Biochemist: The target is a YdhG-like domain-containing protein from Bacteroidota: MMGPVKFSTVNEYIGTFSGIQKKRLQELRRIVKQAAPAKATEVISYNMPALKGNKVLVYYAAYPKHIGFYPTGSPVKVFAAALKNYKTSKGTIQFSLEEPLPAELIKEIVAYRIKEDSAILPSKKKAGSKK

The starting antibody Fv, numbered sequentially along each chain, is: VH: EVQLVQSGAEVKKPGSSVKVSCKASGGTFSTGTISWVRQAPGQGLEWMGVIIPVLDAKNYAQKFQGRVTITADESTSTAYMELSSLRSEDTAVYYCARIDGVGTDFQSWGQGTLVTVSS VL: NFMLTQPHSVSESPGKTVTISCTRSSGSIGSFYVQWYQQRPGSAPTTVIYENNKRPSGVPDRFSGSIDSSSNSASLTISGLKTEDEADYYCQSYGIGFGYKVFGGGTKLTVL

Predicted complex (target, then binder):
Amino acid sequence: MMGPVKFSTVNEYIGTFSGIQKKRLQELRRIVKQAAPAKATEVISYNMPALKGNKVLVYYAAYPKHIGFYPTGSPVKVFAAALKNYKTSKGTIQFSLEEPLPAELIKEIVAYRIKEDSAILPSKKKAGSKK
Amino acid sequence: EVQLVQSGAEVKKPGSSVKVSCKASGGTFSTGTISWVRQAPGQGLEWMGVIIPVLDAKNYAQKFQGRVTITADESTSTAYMELSSLRSEDTAVYYCARIDGVGTDFQSWGQGTLVTVSS
Amino acid sequence: NFMLTQPHSVSESPGKTVTISCTRSSGSIGSFYVQWYQQRPGSAPTTVIYENNKRPSGVPDRFSGSIDSSSNSASLTISGLKTEDEADYYCQSYGIGFGYKVFGGGTKLTVL
């Protein structure tokens, strides 16, 4: 937790916003939930919305002029070509408030994180079957 | 306790940039937060921005948006602050300050780095 | 975002009580935690109050913090004033968005 501990739910967080920020947060929340596995839960982490599987899969937050989307470093690198028109850094993607969110790209990124989160044993089952 | 050690004092010309480092030891770097706070001579504290290193998540004070860049290198437990297009009013002591995990206050401060901007 | 306004200076005699105010310009003071920092010349700040009214270990109980919703302000109160309390004091609170912080302008406390 980073700043004040005033949010305990994603509803409370989103409820503090209005206008276009609230609209984009609701849109992002919907997209992320649509991609989520059945057992994933919404939590607050670093005082911002997050989707948690075994570990936190993605975080997101509103800023004055953009939405920050934080899928960690692997997806930003893996999806670099699809992200070329977005401002990015090592673990961060920025979405302009002025444009609709790229729903299908976000779902692909969440799906990638889901695979990483479940990959204690590779999907090919080689590591688990040897021991 | 986390200790923060900053790079040494710098003298810069107007229009140039400065990059100050802040190395953390004695704690978990990646999951805490690092802020940069400056203080001009005889003036108050001014928050500039923050980073969560593990997420590379950043936020900046409106006054510095577009001129400040905060970065972190998890492999060296070091945060950086770069301020561009320097002016004489940017002369200040620059502090890094850390909040660990569940804390709400700045529990650790670097020793400060004097940056002097003069022609 | 918003400003936190403090008096520029306050003074009081040893043994007396001083109160330093911190008024928030927009948004409710009670919606976000307030911290108070003490800074002596040549040193980095140190926390004297966090989360509105809590003291870190080692800070004497003569330091206290409070919130007043009606004036939209926080206060630092120092009772039994000592000469070693002479320092600059800053309040700090939060704005909207991840980790956004604002310091008050600072108050120079003189102990006469």
């Amino acid at each position: 937790m980073m700043g004040p501990v005033k949010f305990s739910t994603v509803n409370e967080y989103i409820g503090t916003f209005s206008g276009i920020q609230k609209k984009r947060l609701q849109e992002l929340r919907r997209i992320v939930k649509q991609a989520a596995p059945a057992k994933a839960t919404e939590v607050i982490s670093y005082n911002m919305p997050a989707l948690k599987g075994n570990k936190v899969l993605v975080y997101y937050a509103a800023y004055p002029k953009h939405i920050g989307f934080y899928p960690t470093g692997s997806p930003v690198k893996v999806f670099a070509a699809a992200l070329k028109n977005y401002k990015t850094s090592k673990g961060t993607i920025q979405f302009s408030l002025e444009e609709p969110l790229p729903a299908e790209l976000i779902k692909e990124i969440v799906a990638y994180r889901i695979k990483e989160d479940s990959a204690i044993l590779p999907s090919k089952k080689k590591a688990g079957s040897k021991k | 306790e986390v200790q923060l050690v900053q790079s040494g004092a710098e003298v810069k010309k107007p229009g140039s940039s400065v990059k100050v480092s802040c190395k953390a030891s004695g704690g978990t770097f990646s999951t805490g937060t690092i802020s940069w706070v400056r203080q001009a001579p005889g003036q108050g504290l001014e928050w500039m921005g923050v980073i969560i290193p593990v997420l590379d998540a950043k936020n900046y004070a409106q006054k510095f948006q577009g001129r400040v860049t905060i970065t972190a290198d998890e492999s060296t437990s070091t945060a950086y602050m770069e301020l561009s297009s320097l002016r004489s009013e940017d002369t200040a002591v620059y502090y890094c300050a850390r909040i660990d995990g569940v804390g709400t206050d700045f529990q650790s401060w670097g020793q400060g780095t004097l940056v002097t901007v003069s022609s | 975002n918003f400003m936190l306004t403090q008096p520029h200076s306050v003074s009081e005699s040893p043994g007396k009580t001083v109160t330093i105010s911190c008024t928030r310009s927009s948004g409710s003071i009670g919606s976000f935690y307030v911290q108070w920092y003490q800074q002596r010349p040549g040193s980095a700040p140190t926390t004297v109050i966090y989360e509105n009214n809590k003291r870190p270990s080692g800070v004497p109980d003569r330091f206290s913090g409070s919130i007043d919703s009606s004036s939209n302000s926080a206060s630092l109160t120092i009772s039994g004033l000592k000469t070693e309390d002479e320092a600059d004091y800053y309040c700090q609170s939060y704005g909207i968005g991840f980790g956004y912080k604002v310091f008050g302008g600072g108050t120079k406390l003189t102990v006469l």

Structural biologist: Every structure and every verdict on binding here comes from prediction rather than measurement.

Biochemist: Heavy-chain A57, in CDR-H2, rests against target Y70. Should I expect A57S to leave binding intact, or change it?

Structural biologist: Expect a large change for the worse. The mutant cannot be placed reliably on the target. A hydroxyl may be costly to bury where a methyl group met the aromatic ring.

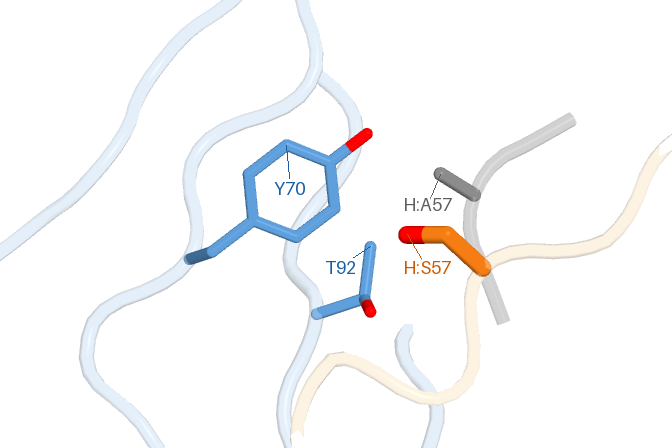
Heavy-chain A57S beside target Y70 and T92, with the old side chain gray, the new one orange and target residues blue. In every panel, a dashed line is a polar contact in that particular model; the description keeps to bonds found in a majority of the models.

Biochemist: Can you tell me whether heavy-chain A57F, at that same contact with target Y70, damages the interface?

Structural biologist: Yes, predicted binding suffers. No dependable pose emerges, but phenylalanine may simply be too bulky. Together with serine, it suggests this site favors something both small and nonpolar.

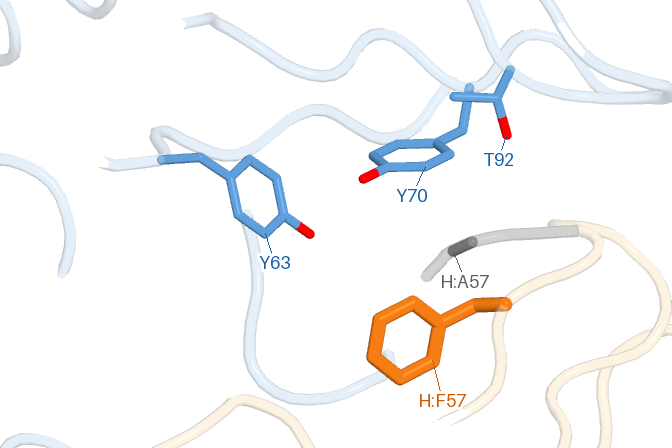
Heavy-chain A57F with target Y63, Y70 and T92.

Biochemist: Heavy-chain V54, also in CDR-H2, only grazes target Y46. Characterise the outcome of V54I.

Structural biologist: Essentially unchanged predicted binding, so valine stays. Isoleucine also just brushes target Y46, and its extra carbon apparently adds little.

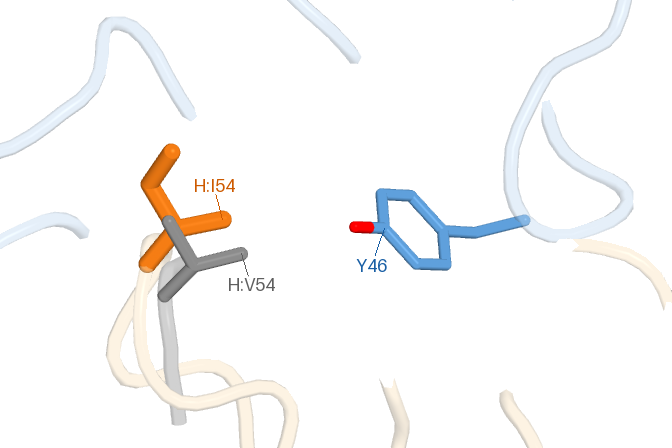
Heavy-chain V54I with target Y46.

Biochemist: Light-chain I96, in CDR-L3, lies against target F17. What happens to binding with I96L?

Structural biologist: It is predicted to stay level, and isoleucine remains. Leucine keeps no consistent contact with the target, suggesting that this one contributes little.

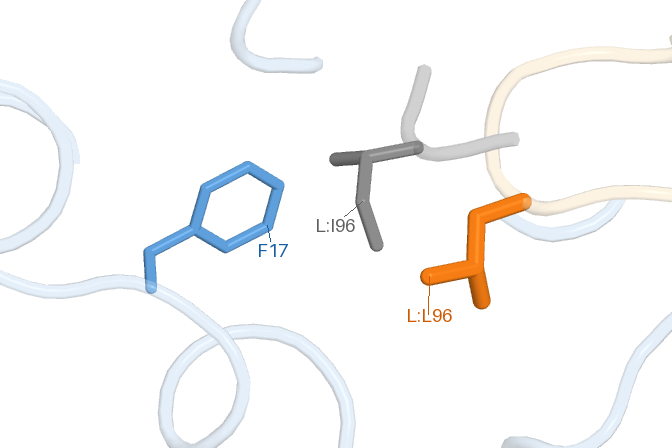
Light-chain I96L with target F17.

Biochemist: Back at heavy-chain V54 and its glancing contact with target Y46, should I expect V54F to change binding?

Structural biologist: Yes, for the better in the prediction, and this mutant becomes the baseline. Phenylalanine lies against target Y46 and Y59, while heavy-chain L55 gives up its contact with Y46. The larger ring probably reaches aromatic surface that valine and isoleucine cannot.

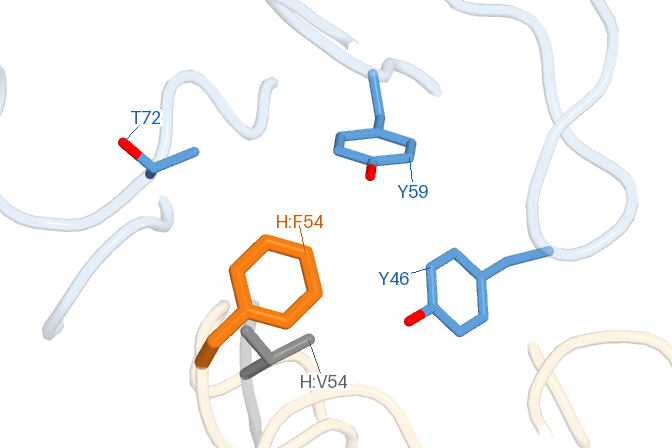
Heavy-chain V54F with target Y46, Y59 and T72.

Biochemist: Heavy-chain I52, in CDR-H2, also leans on target Y46. Does I52A damage the interface?

Structural biologist: Yes, predicted binding suffers badly. Alanine still touches target Y46, but its neighbors rearrange. Heavy-chain L55 gains target Y46 while losing Y70, T72 and a backbone hydrogen bond to T92, and light-chain F98 picks up target Y46 and M48. Isoleucine's bulk probably holds the loop in position.

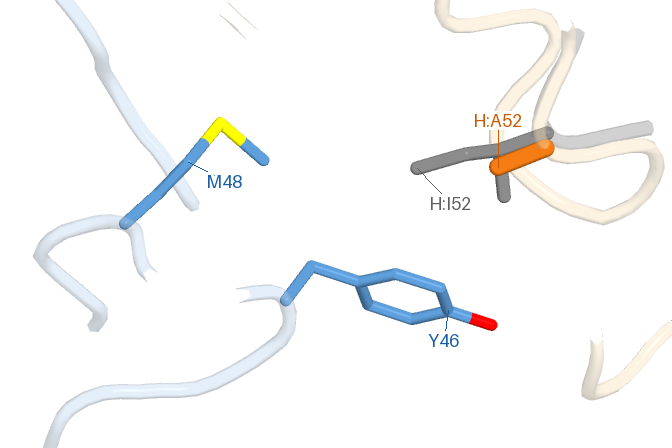
Heavy-chain I52A with target Y46 and M48.

Biochemist: Heavy-chain L55, in CDR-H2, nestles against target Y59, Y70 and T72, and its backbone hydrogen-bonds to target T92. Characterise the outcome of L55T.

Structural biologist: Severely impaired predicted binding, with no trustworthy pose to inspect. Threonine is shorter and more polar, so it presumably cannot fill this largely aromatic site.

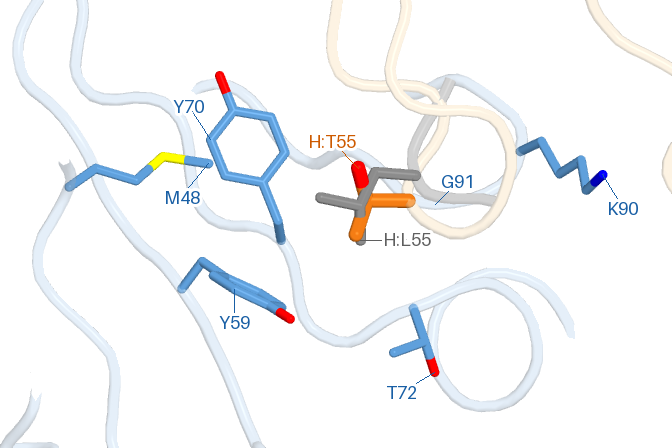
Heavy-chain L55T with target M48, Y59, Y70 and T72.

Biochemist: Light-chain N52, in CDR-L2, has no stable contact with the target. What happens when the binder carries N52D?

Structural biologist: Predicted binding improves, and the mutation joins heavy-chain V54F in the baseline. Aspartate forms a salt bridge with target K6. Light-chain I96 also gains contact with target F17, while light-chain Y94 loses target V5. Charge pairing may contribute, though the contacts alone cannot establish the cause.

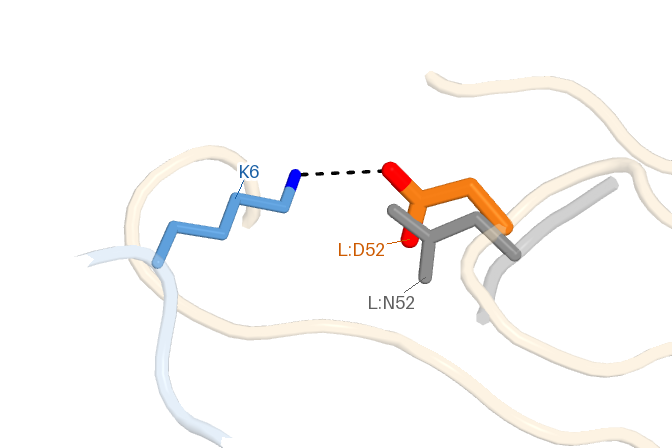
Light-chain N52D with target K6.

Biochemist: Light-chain G97, in CDR-L3, scarcely reaches target A62. Should I expect G97Y to leave binding intact, or change it?

Structural biologist: Expect a large change for the better, which carries into the baseline. Tyrosine settles against target F17, A62, Y63 and P64 and hydrogen-bonds to target Q21. It likely fills a hollow that glycine left empty, burying its ring while giving its hydroxyl a partner.

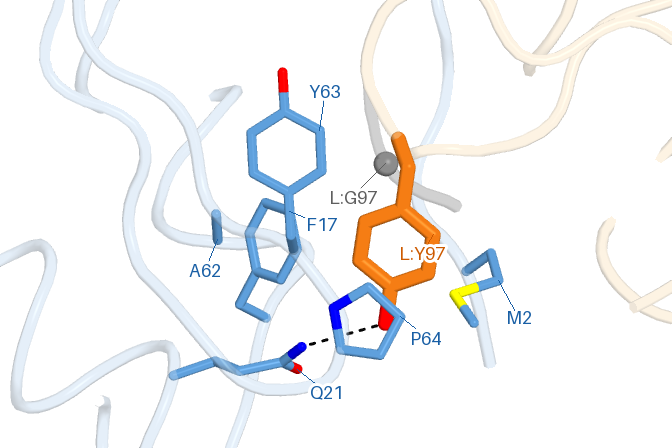
Light-chain G97Y with target F17, Q21, A62, Y63 and P64.

Biochemist: Heavy-chain G101, in CDR-H3, makes no lasting target contact. Can you tell me whether G101Y damages the interface?

Structural biologist: No, predicted binding holds, and the baseline keeps glycine. Tyrosine meets target G3 and Y46, but the contacts do not explain why this brings no gain.

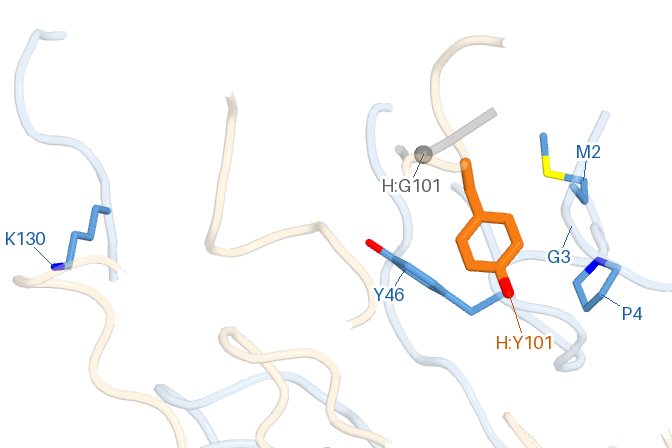
Heavy-chain G101Y with target G3, P4 and Y46.

Biochemist: Light-chain D52 now pairs with target K6. Characterise the outcome of D52Y.

Structural biologist: About the same predicted binding, so aspartate stays. Tyrosine finds no steady partner, and the salt bridge disappears. So do the backbone hydrogen bond between light-chain S31 and target K6 and the contact between light-chain F32 and target V5. The salt bridge therefore seems dispensable, leaving aspartate's advantage over asparagine unexplained.

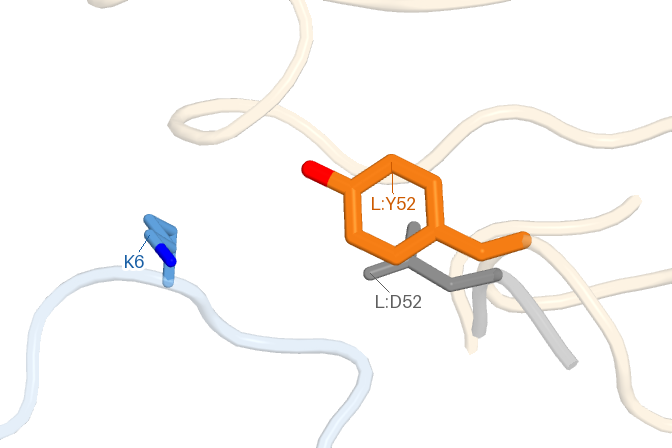
Light-chain D52Y with target K6.

Biochemist: Heavy-chain T31, in CDR-H1, hydrogen-bonds through its backbone to target Y46. What happens with T31I?

Structural biologist: Binding is expected to stay level, and threonine remains. Isoleucine makes the same bond, probably because it depends little on the side chain.

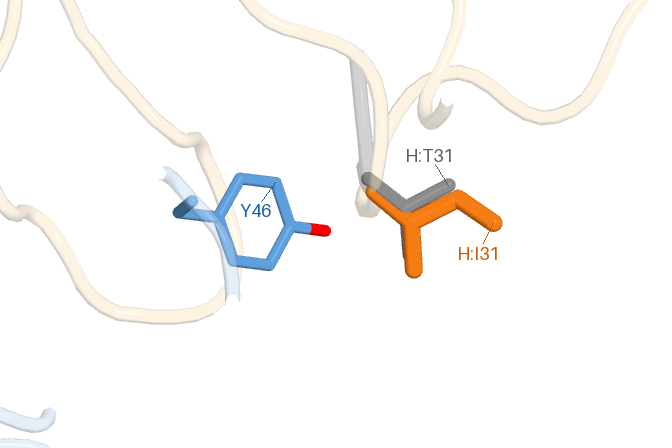
Heavy-chain T31I with target Y46.

Biochemist: In the current baseline, heavy-chain L55 touches target Y59 and Y70 and keeps its backbone bond to target T92. Should I expect L55D to change binding?

Structural biologist: Yes, the prediction is far worse. Aspartate hydrogen-bonds to target Y59 and meets target G91, including a backbone-to-backbone bond, but loses Y70 and T92. Heavy-chain F54 loses target Y59, and heavy-chain D56 loses its bond to target T92. New contacts from heavy-chain P53 to target K90 and heavy-chain D56 to target S89 do not compensate. As with threonine, losing a hydrophobic anchor is the likely cause, perhaps compounded by burying a charge.

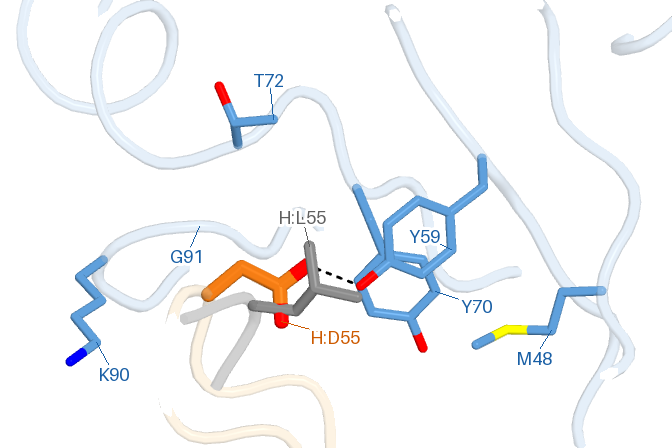
Heavy-chain L55D with target Y59, Y70, K90 and G91.

Biochemist: Heavy-chain F54 spans target Y46 and Y59. Does F54I damage the interface?

Structural biologist: Yes, modelled binding suffers, so phenylalanine stays. Isoleucine loses target Y59 and only skims Y46, which heavy-chain L55 touches again. This supports the idea that the ring's reach matters.

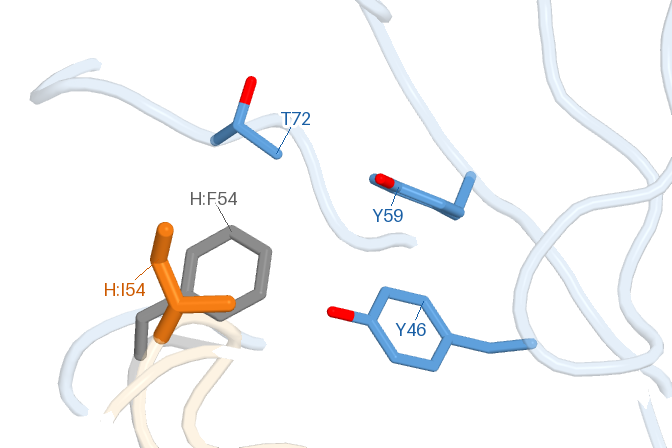
Heavy-chain F54I with target Y46, Y59 and T72.

Biochemist: Heavy-chain D56, in CDR-H2, hydrogen-bonds to target S89, lies against K90 and bonds through its backbone to T92. Characterise the outcome of D56E.

Structural biologist: Effectively unchanged predicted binding, so aspartate remains. Glutamate preserves those interactions, adding packing against target S89 and a hydrogen bond to the backbone of target K90. This loop of the target seems to accommodate either acid.

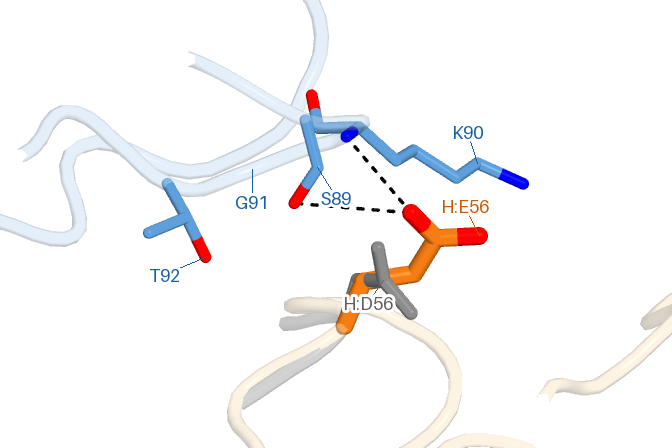
Heavy-chain D56E with target S89, K90, G91 and T92.

Biochemist: Light-chain Y97 contacts target F17, A62, Y63 and P64 and hydrogen-bonds to Q21. What happens with Y97M?

Structural biologist: Predicted binding deteriorates, so tyrosine stays. Methionine retains target F17, Y63 and P64 but loses A62 and Q21, while light-chain I96 gains target F7. A flexible, nonpolar side chain probably replaces only part of what the ring and hydroxyl provide.

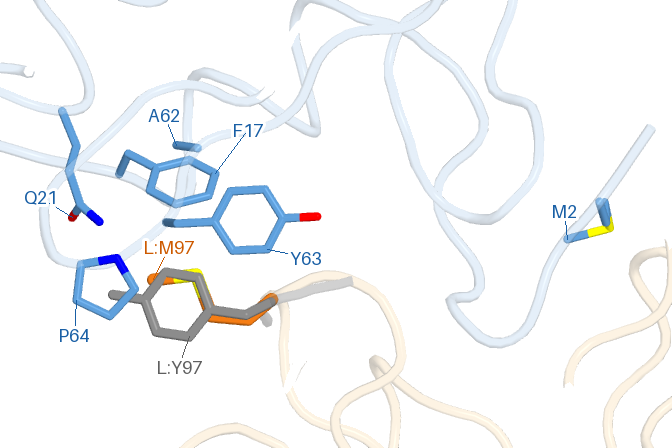
Light-chain Y97M with target F17, Q21, A62, Y63 and P64.

Biochemist: Light-chain Y33, in CDR-L1, rests on target K6. Should I expect Y33F to leave binding intact, or change it?

Structural biologist: Expect it to stay intact, with no change to the baseline. Phenylalanine touches target K6 and P4, suggesting that the hydroxyl is unnecessary here.

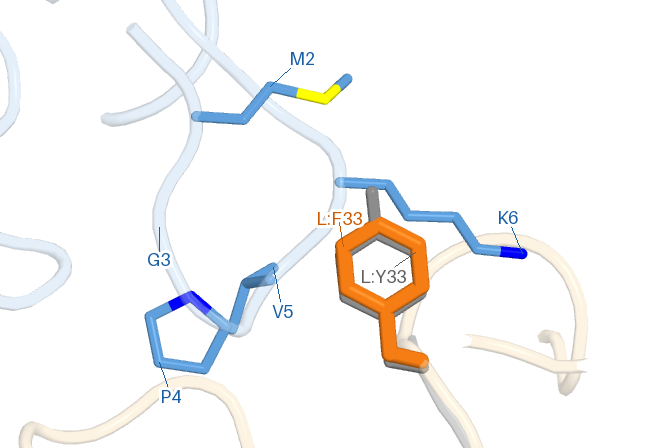
Light-chain Y33F with target P4, V5 and K6.

Biochemist: Which design comes out best overall?

Structural biologist: The one carrying heavy-chain V54F with light-chain N52D and G97Y, which is predicted to bind far better than the start and has a confidently modelled interface: VH: EVQLVQSGAEVKKPGSSVKVSCKASGGTFSTGTISWVRQAPGQGLEWMGVIIPFLDAKNYAQKFQGRVTITADESTSTAYMELSSLRSEDTAVYYCARIDGVGTDFQSWGQGTLVTVSS VL: NFMLTQPHSVSESPGKTVTISCTRSSGSIGSFYVQWYQQRPGSAPTTVIYEDNKRPSGVPDRFSGSIDSSSNSASLTISGLKTEDEADYYCQSYGIYFGYKVFGGGTKLTVL

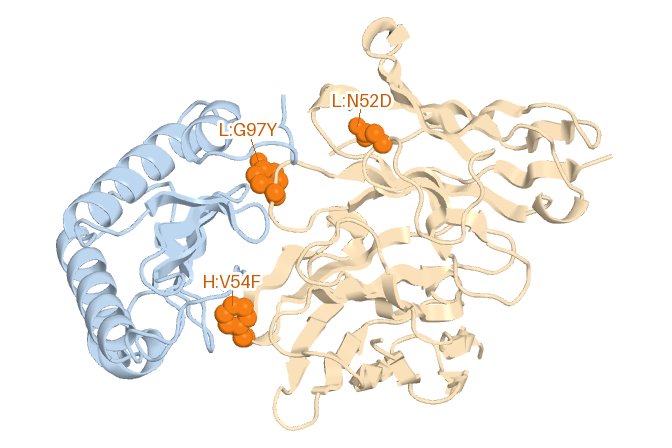
The whole final complex, with the target pale blue, the binder pale orange and side chains that differ from the start as orange spheres.

Biochemist: What does this target want from a binder?

Structural biologist: The predictions favor a closely fitted, hydrophobic CDR-H2 against target Y46, Y59 and Y70. On the heavy chain, that means isoleucine's bulk at 52, an aromatic ring at 54, leucine at 55 and a small, nonpolar alanine at 57. Beside them, either acid at 56 suits the target loop from S89 to T92.

On the light chain, they favor tyrosine at 97, reaching target F17, Q21 and A62 through P64. Light-chain position 52 does better with aspartate than asparagine, although tyrosine serves about as well, and light-chain position 33 accepts tyrosine or phenylalanine against target K6.

They argue against shrinking heavy-chain I52 or F54, making heavy-chain L55 polar or charged, adding a hydroxyl or a ring at heavy-chain A57, and giving up light-chain Y97. Extra contacts elsewhere, as at heavy-chain position 101, do not by themselves improve predicted binding.